Shaping a nanobody against a DUF4402 protein

A surface rich in alanine, glycine, proline and serine offers few large or charged side chains to grip, so a binder must work with small nonpolar patches and exposed backbone. That was the problem posed by this site on a DUF4402 domain-containing protein from Erythrobacter. All structures and binding effects described here came from computation, not experiment.

Target sequence: MLAPPALARDGTSASATGSASAAIVQPITVRALEDLLFGTLAIGTDASGSITVDPASGSVAFLGALRSVCGAGGCLAHPAVFGVTGEAGRRYRIDAPASAIANPVEGAGPALSVVDIQISVSSLPGNATIGLLDSNGEDRFRLGGTLQVPAGSPAGFYRADVEVVVTYD

Starting nanobody: QVQLVESGGGLVQPGGSLRLSCAASGFALRDYSVNWYRQVPGQGLEWVTSISINSNAYYADSVKGRFTVSRDNPKSTVSLQMNSLKPEDTGVYYCMALSTGPGPEEHWGQGTQVTVSS

Predicted complex (target, then binder):
């Protein structure tokens, strides 16, 4: 077994029985399990409104003139859900944007602002930026936010595209 | 220092044409989706048309076939060509630019008046 001293060392000449070692670390990955959806919404022409999706409870709150017009269950609002996989027992950090854009899923309509993006981590309640991978190397977190809808916007089903990054802590 | 300004409004007879412009200063419009809304006097606000970052255009039913939205990213402008104008098209036209980036970037113009009257 040959030591590679010239690669890692100060260039001193040496004769050695060396060893080679490699550490294989499990990479951390994140995948979207559920999209952030604001459901099917309608608003009048006179006043704006907003809908907030809470990441922890999944509850929704409306302000102003905005209303849900969802008749079928598949068009309701819900938080995004992300799955994290990596080395068991390791902590990780979540980097998410403070804001994003929501687009109508089908049909014609405006791009709209999503603000106040917030996270709820399953493994460490009360923490919005740190998670802990369990004994199977898994964790989940949820993401919510507030969609702002100007008056006169057409009725539509809106979905936010949110990019998150996870890294070992 | 960041501004979005509409121009090109005016008085026109029914059946006439106008070309509105939405110009950005202090930022590059190429990174923004642009929405057009109009407000009719005595009534509320109505979405008219949108153009995505990739130049995909979307129109409200009331203007489809008569209005064309386009963008000129080197000039940092979005144009709205309005043909076959009707009295019902009268109103104040606003553009709104919306960023897909990491921070909230929503910019509204101050509006330009369009009047369609004989």
């Amino acid at each position: 077994m040959l030591a590679p001293p010239a690669l890692a060392r100060d260039g001193t000449s040496a004769s050695a029985t060396g060893s080679a070692s490699a550490a294989i670390v499990q990479p951390i990955t994140v995948r979207a399990l559920e999209d952030l959806l604001f459901g099917t919404l309608a608003i009048g022409t006179d006043a704006s409104g907003s809908i907030t999706v809470d990441p922890a409870s999944g509850s929704v709150a409306f302000l102003g003139a905005l209303r849900s017009v969802c008749g079928a269950g598949g068009c309701l609002a819900h938080p995004a859900v992300f799955g994290v996989t990596g080395e068991a027992g390791r902590r990780y950090r979540i980097d998410a944007p403070a804001s994003a854009i929501a687009n109508p899923v089908e049909g014609a309509g405006p791009a709209l602002s999503v603000v106040d993006i917030q996270i709820s981590v399953s493994s460490l309640p009360g923490n919005a930026t740190i998670g802990l991978l369990d004994s199977n190397g898994e964790d989940r977190f949820r993401l919510g936010g507030t969609l702002q809808v100007p008056a006169g916007s057409p009725a539509g089903f809106y979905r936010a595209d949110v990019e998150v990054v996870v890294t070992y802590d | 220092q960041v501004q979005l300004v509409e121009s090109g409004g005016g008085l026109v007879q029914p059946g006439g044409s106008l070309r509105l412009s939405c110009a950005a200063s202090g930022f590059a419009l190429r990174d923004y989706s642009v929405n057009w809304y109009r407000q009719v006097p005595g009534q509320g606000l109505e979405w008219v048309t949108s153009i995505s970052i990739n130049s995909n255009a979307y129109y409200a039913d009331s203007v489809k076939g008569r209005f064309t939205v386009s963008r000129d990213n080197p000039k940092s402008t979005v144009s709205l060509q309005m043909n076959s104008l009707k009295p019902e098209d009268t109103g104040v036209y606003y553009c709104m630019a919306l960023s897909t980036g990491p921070g909230p970037e929503e910019h509204w113009g101050q509006g330009t008046q369009v009047t369609v009257s004989s």

Numbering runs sequentially along each chain, not by an antibody scheme, and residues belong to the binder unless labelled as the target's. At the start, framework residues Y37, L45, W47 and W108 lay against the target's P150 to P154 loop. N35, W47 and Y58 met the target's A108 to A111 loop, while CDR3 reached target S99, I101, L112 and S113. Each design was built from, and compared with, the best one so far, called the baseline.

The first design, L98R, replaced a CDR3 leucine that packed against target I101, A111, L112 and S113. Predicted binding was far weaker, and no reliable pose emerged. A long, charged side chain probably could not be accommodated on this largely nonpolar patch.

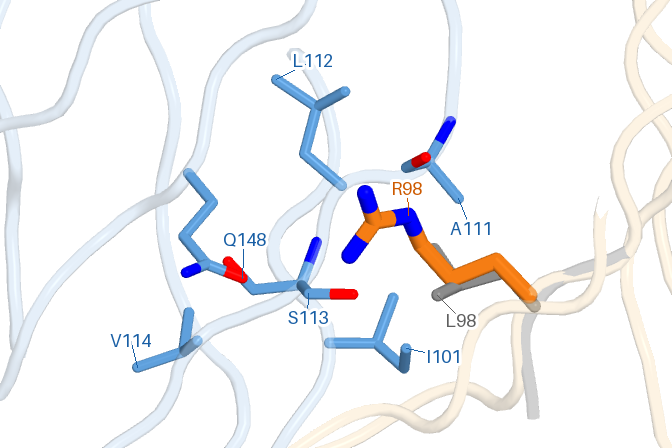
L98R overlaid on the baseline pose near target I101, A111, L112 and S113, with the old side chain gray, the new one orange and target residues blue. Throughout, dashed lines are the polar contacts of just the one model drawn; the discussion ignores those that don't recur across predictions.

Next came N35M/Y58W/G103Q. N35 had rested on target P110 and hydrogen-bonded to the backbone of target A111, Y58 had lain against target A108, and G103 had grazed target S99. Predicted affinity fell sharply, leaving the pose uncertain. Methionine cannot reproduce the asparagine's hydrogen bond, although any of the three mutations could have been responsible.

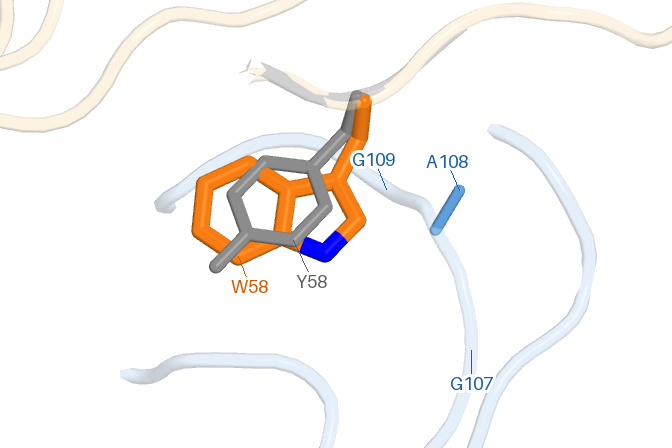
Y58W overlaid on the baseline pose beside target G107, A108 and G109.

Y58S removed the CDR2 ring that leaned on target A108. Predicted binding was stronger, and this design became the baseline. Serine kept that contact and added a hydrogen bond to the backbone of target G109, suggesting that a hydroxyl on a short side chain suited this loop better than a ring did.

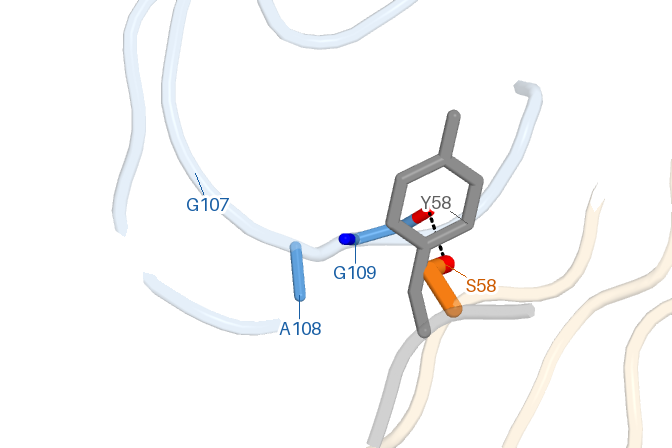
Y58S beside target G107, A108 and G109.

In E106Q, a CDR3 glutamate that hydrogen-bonded to target S113 became its amide. Predicted affinity was much lower, and the nanobody could not be placed with confidence. Since the two side chains are nearly the same size, the charge or the stronger hydrogen-bond acceptance of the carboxylate probably mattered.

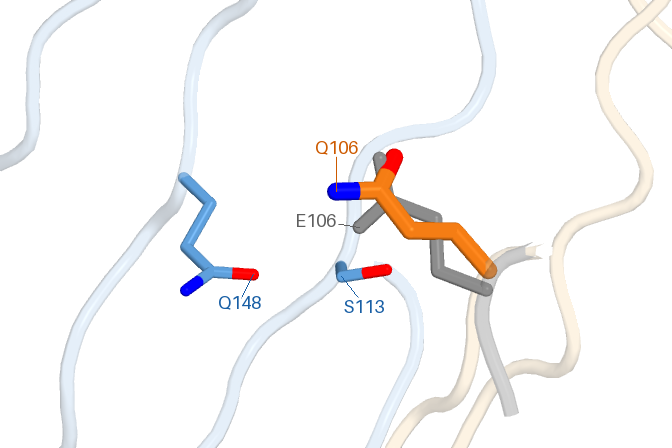
E106Q overlaid on the baseline pose near target S113 and Q148.

Y59I changed a CDR2 residue that only brushed target A108. Predicted binding was essentially unchanged, and the mutation was not kept. Isoleucine made the same marginal contact, while neighbouring S58 lost its packing against target A108 at no evident cost.

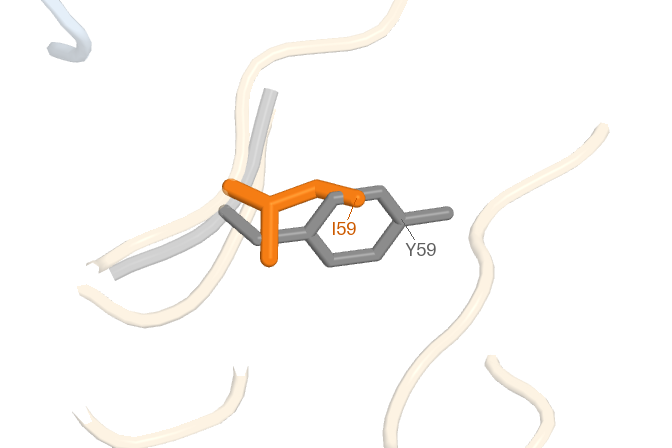
Y59I, with no target residue close enough to draw.

L98I substituted an isomer for the leucine lying on target I101, A111, L112 and S113. Predicted affinity rose, and I98 joined S58 in the baseline. Isoleucine packed against target I101, L112 and S113, so it gained no new partner. Branching nearer the backbone may have improved the fit or steadied CDR3, but the contacts alone did not explain the gain.

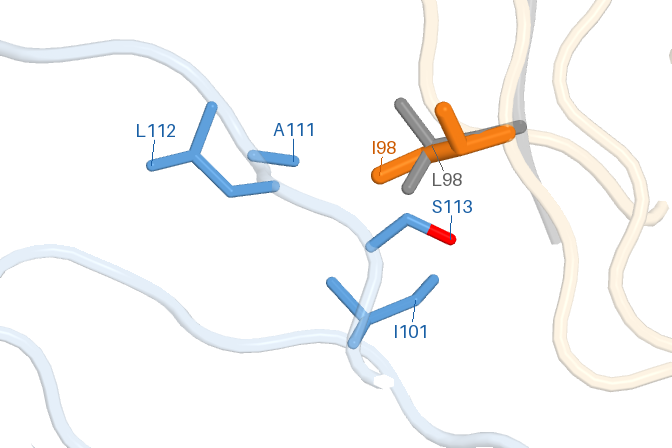
L98I against target I101, A111, L112 and S113.

S55G removed a CDR2 side chain that had no steady contact with the target. Predicted affinity stayed about level, so the baseline retained serine. Glycine made no lasting contact either, as expected for a position outside the interface.

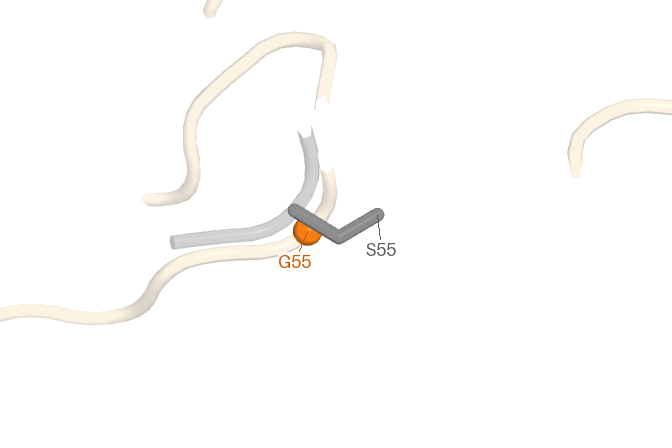
S55G, with no target residue close enough to draw.

A28T/S55G/S99M combined two positions away from the interface with a CDR3 serine that lightly touched target S99 and I101. The combination was expected to enhance affinity, and all three mutations were carried forward. T28 and G55 stayed out of steady contact and M99 still only grazed the target, but its neighbours shifted. T100 left target I101 and gained target P97, while G101 formed backbone-to-backbone hydrogen bonds with target A98 and S99. Methionine plausibly reshaped the loop, although S99M was never tested alone.

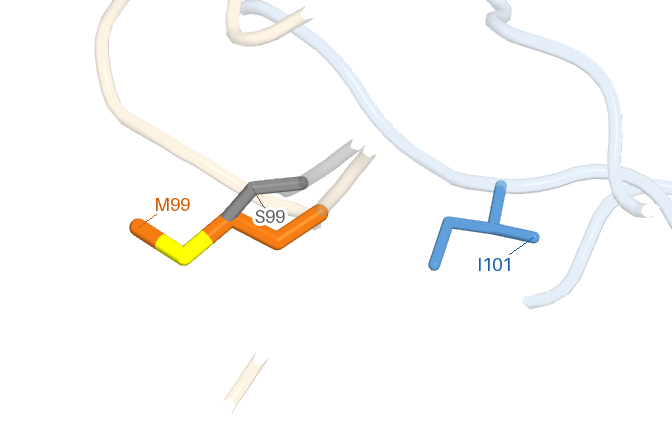
S99M near target I101.

N54R/S58Y/G101Y altered the noncontacting N54, the serine bonded to target G109, and the glycine paired with target A98 and S99. Predicted binding became far weaker. Y58 packed against target G107 and A108 without the hydrogen bond, and neither R54 nor Y101 held a steady contact. T100 also lost target P97, and G103 lost a backbone hydrogen bond to target S99. Disrupting hydrogen bonds in both loops was the likely cause.

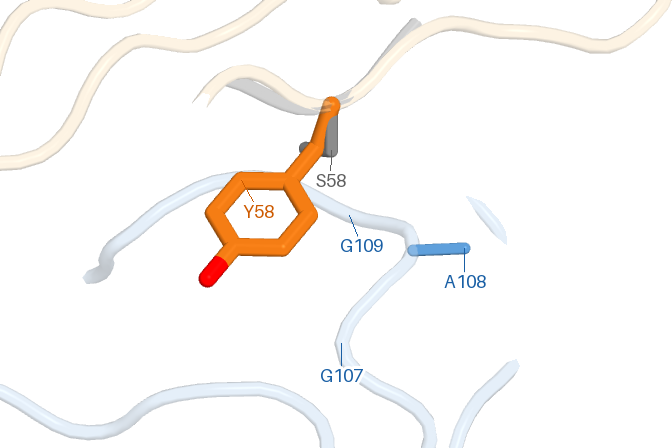
S58Y beside target G107, A108 and G109.

S50F/P102V/P104L changed three lightly engaged residues: S50 near target G109 to A111, P102 near target A98, and P104 near target S99. Predicted affinity fell steeply, with no dependable pose. Phenylalanine may have crowded the target loop, or losing two prolines may have loosened CDR3.

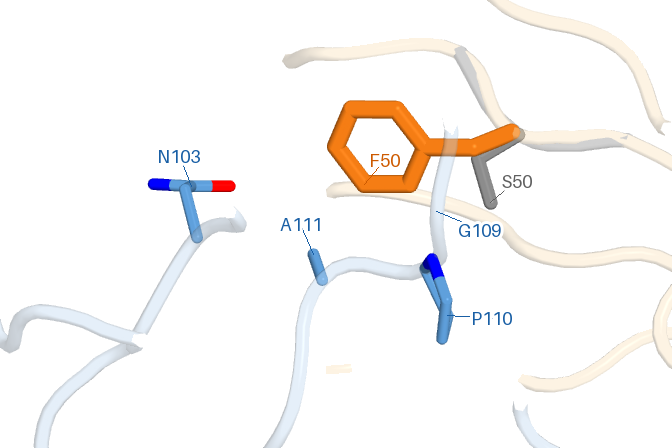
S50F overlaid on the baseline pose near target N103, G109, P110 and A111.

T100I replaced the threonine resting on target P97 and A100. This mutation was expected to reduce affinity. Isoleucine packed against target A100 and I101 instead, and G101 lost its backbone bond to target A98. The larger, nonpolar side chain seemed to draw the loop away from its backbone pairing.

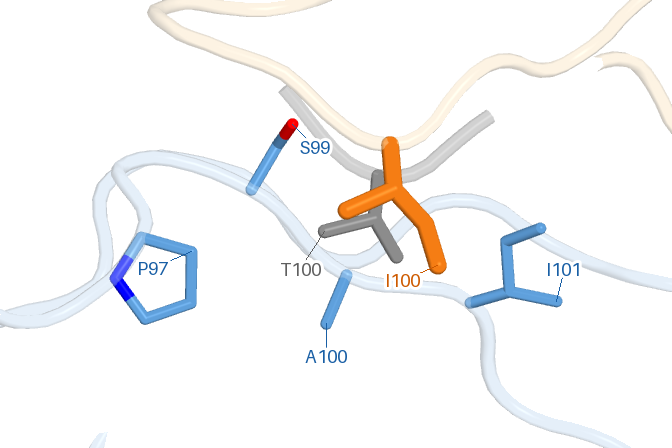
T100I among target P97, S99, A100 and I101.

S50I/I98L/G101T changed the serine skimming target G109 to A111, the isoleucine now on target I101, A111 and L112, and the glycine paired with target A98 and S99. Predicted binding was much weaker, and the complex could not be modelled reliably. Leucine had supported a pose earlier, so the branched side chains at 50 and 101 were the likelier sources of trouble.

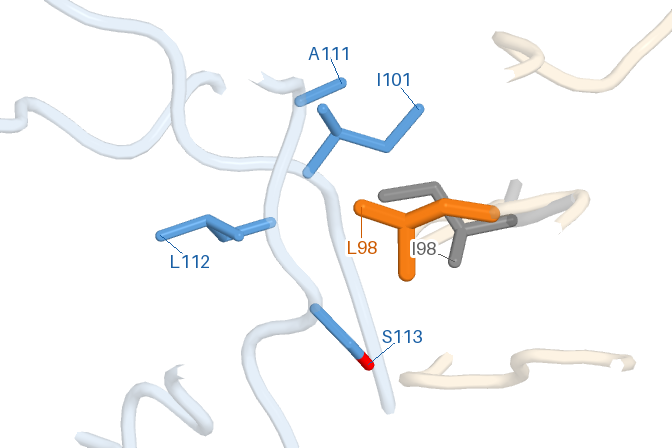
I98L overlaid on the baseline pose against target I101, A111, L112 and S113.

In S58K/Y59L/G103Y, the first two positions had bordered target A108, with S58 also bonded to target G109, while the G103 backbone had bonded to target S99. Predicted affinity was far lower. K58 still packed on target A108, L59 still brushed it, and Y103 kept the backbone bond. The visible loss was the hydrogen bond to target G109, which may have contributed but was not isolated.

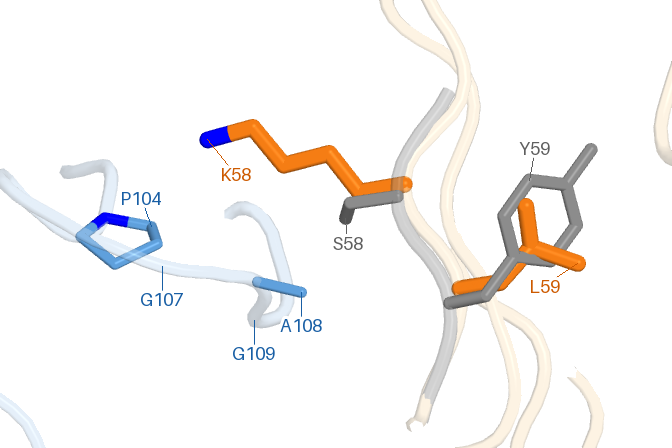
S58K and Y59L near target P104, G107, A108 and G109.

I98E/T100I/G101Y rewrote the CDR3 stretch that covered target I101, A111 and L112 and ran along target P97 to A100. A large fall in predicted affinity followed, with no trustworthy pose. As with arginine, a charge at 98 probably suited the nonpolar patch poorly, and T100I had already been unfavorable alone.

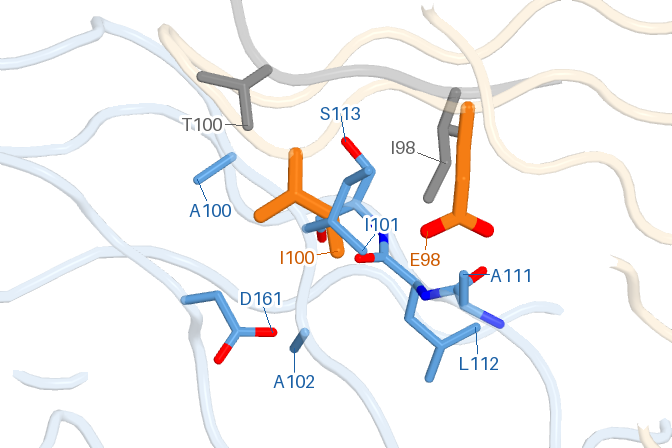
I98E and T100I overlaid on the baseline pose near target A100, I101, A111 and L112.

N35M/T100L/G103T replaced the asparagine on target P110 and A111, the threonine on target P97 and A100, and the glycine bonded to target S99. Predicted binding was far weaker, and the binding geometry was unresolved. Both designs containing N35M fared this way, consistent with a need for the asparagine's hydrogen bond, but both also changed G103 and another residue.

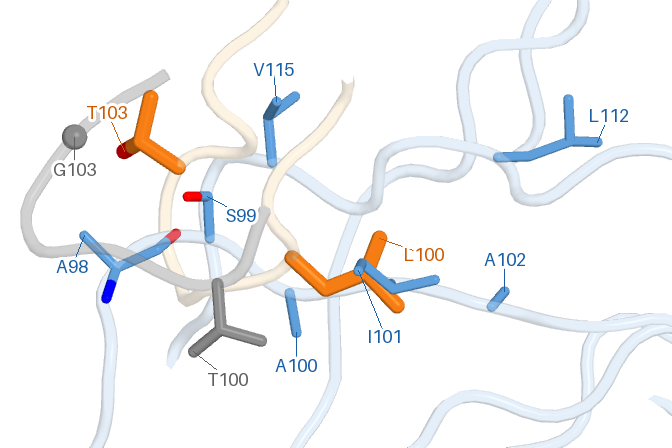
T100L and G103T overlaid on the baseline pose near target A98, S99, A100 and I101.

G101R/P102K/E105T changed the glycine paired with target A98 and S99, along with two residues that grazed target A98 and S99, respectively. Predicted affinity fell. R101 only skimmed target S99, K102 had no steady contact, T105 lightly touched target S99, S113 and V115, and T100 lost target P97. Such glancing contacts apparently could not replace the backbone pairing.

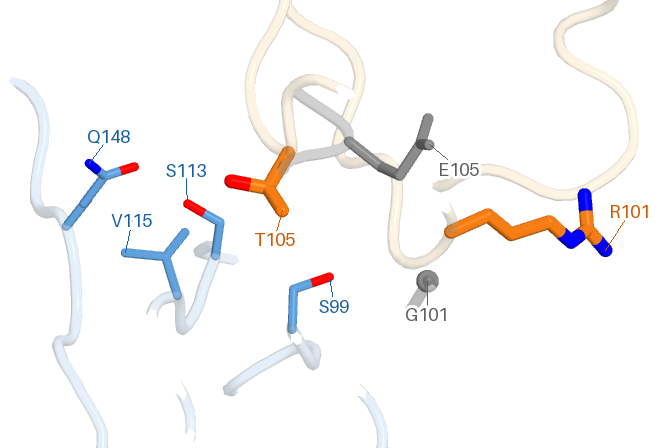
G101R and E105T near target S99, S113, V115 and Q148.

M99L exchanged the methionine that just reached target S99 and I101 for a branched residue. Predicted binding was weaker. Leucine had no steady contact, and T100 slipped from target P97 back to target I101. This partial reversal of the earlier shift suggested that methionine acted indirectly, by positioning the loop.

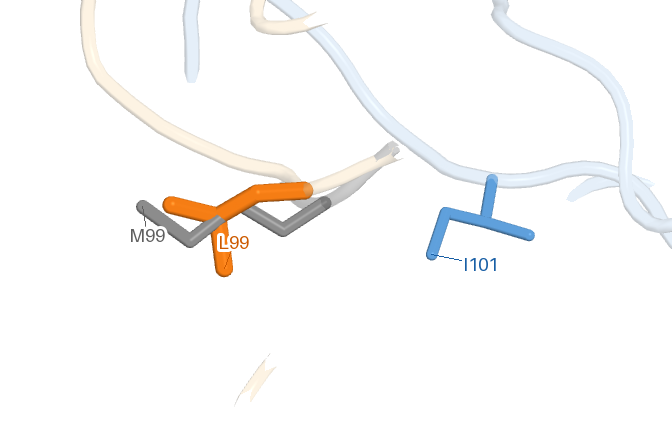
M99L near target I101.

The best design overall was A28T/S55G/Y58S/L98I/S99M. Its predicted binding was far stronger than that of the starting nanobody, and its interface was modelled with confidence.

Final sequence: QVQLVESGGGLVQPGGSLRLSCAASGFTLRDYSVNWYRQVPGQGLEWVTSISINGNASYADSVKGRFTVSRDNPKSTVSLQMNSLKPEDTGVYYCMAIMTGPGPEEHWGQGTQVTVSS

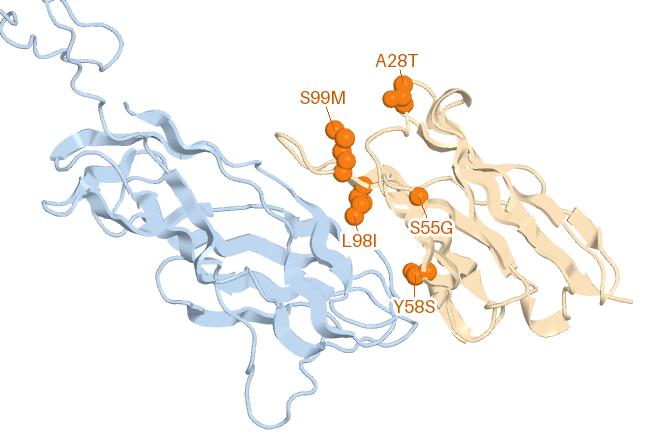
The final complex, with the target pale blue, the binder pale orange and the side chains changed by A28T/S55G/Y58S/L98I/S99M as orange spheres.

For this target, the predictions favored compact nonpolar packing combined with hydrogen bonds to the target's backbone. Framework residues Y37, L45, W47 and W108 supplied a broad hydrophobic face for the target's prolines and alanines, though they were never varied. Position 98 favored an aliphatic side chain, with isoleucine ahead of leucine. The short polar side chains of N35 and S58 reached the backbone of target A111 and G109. In CDR3, M99 appeared to position T100, G101 and G103 along target P97 to A100. Glutamate was strongly preferred to glutamine at 106, although its bond to target S113 was not among the final design's main contacts.

The predictions argued against charge at 98, leucine at 99 and a larger hydrophobic residue at 100. Bulk at 58 was also disfavored. On the less certain evidence of combined mutations, so were larger residues at 50, methionine at 35, and replacement of the CDR3 glycines and prolines.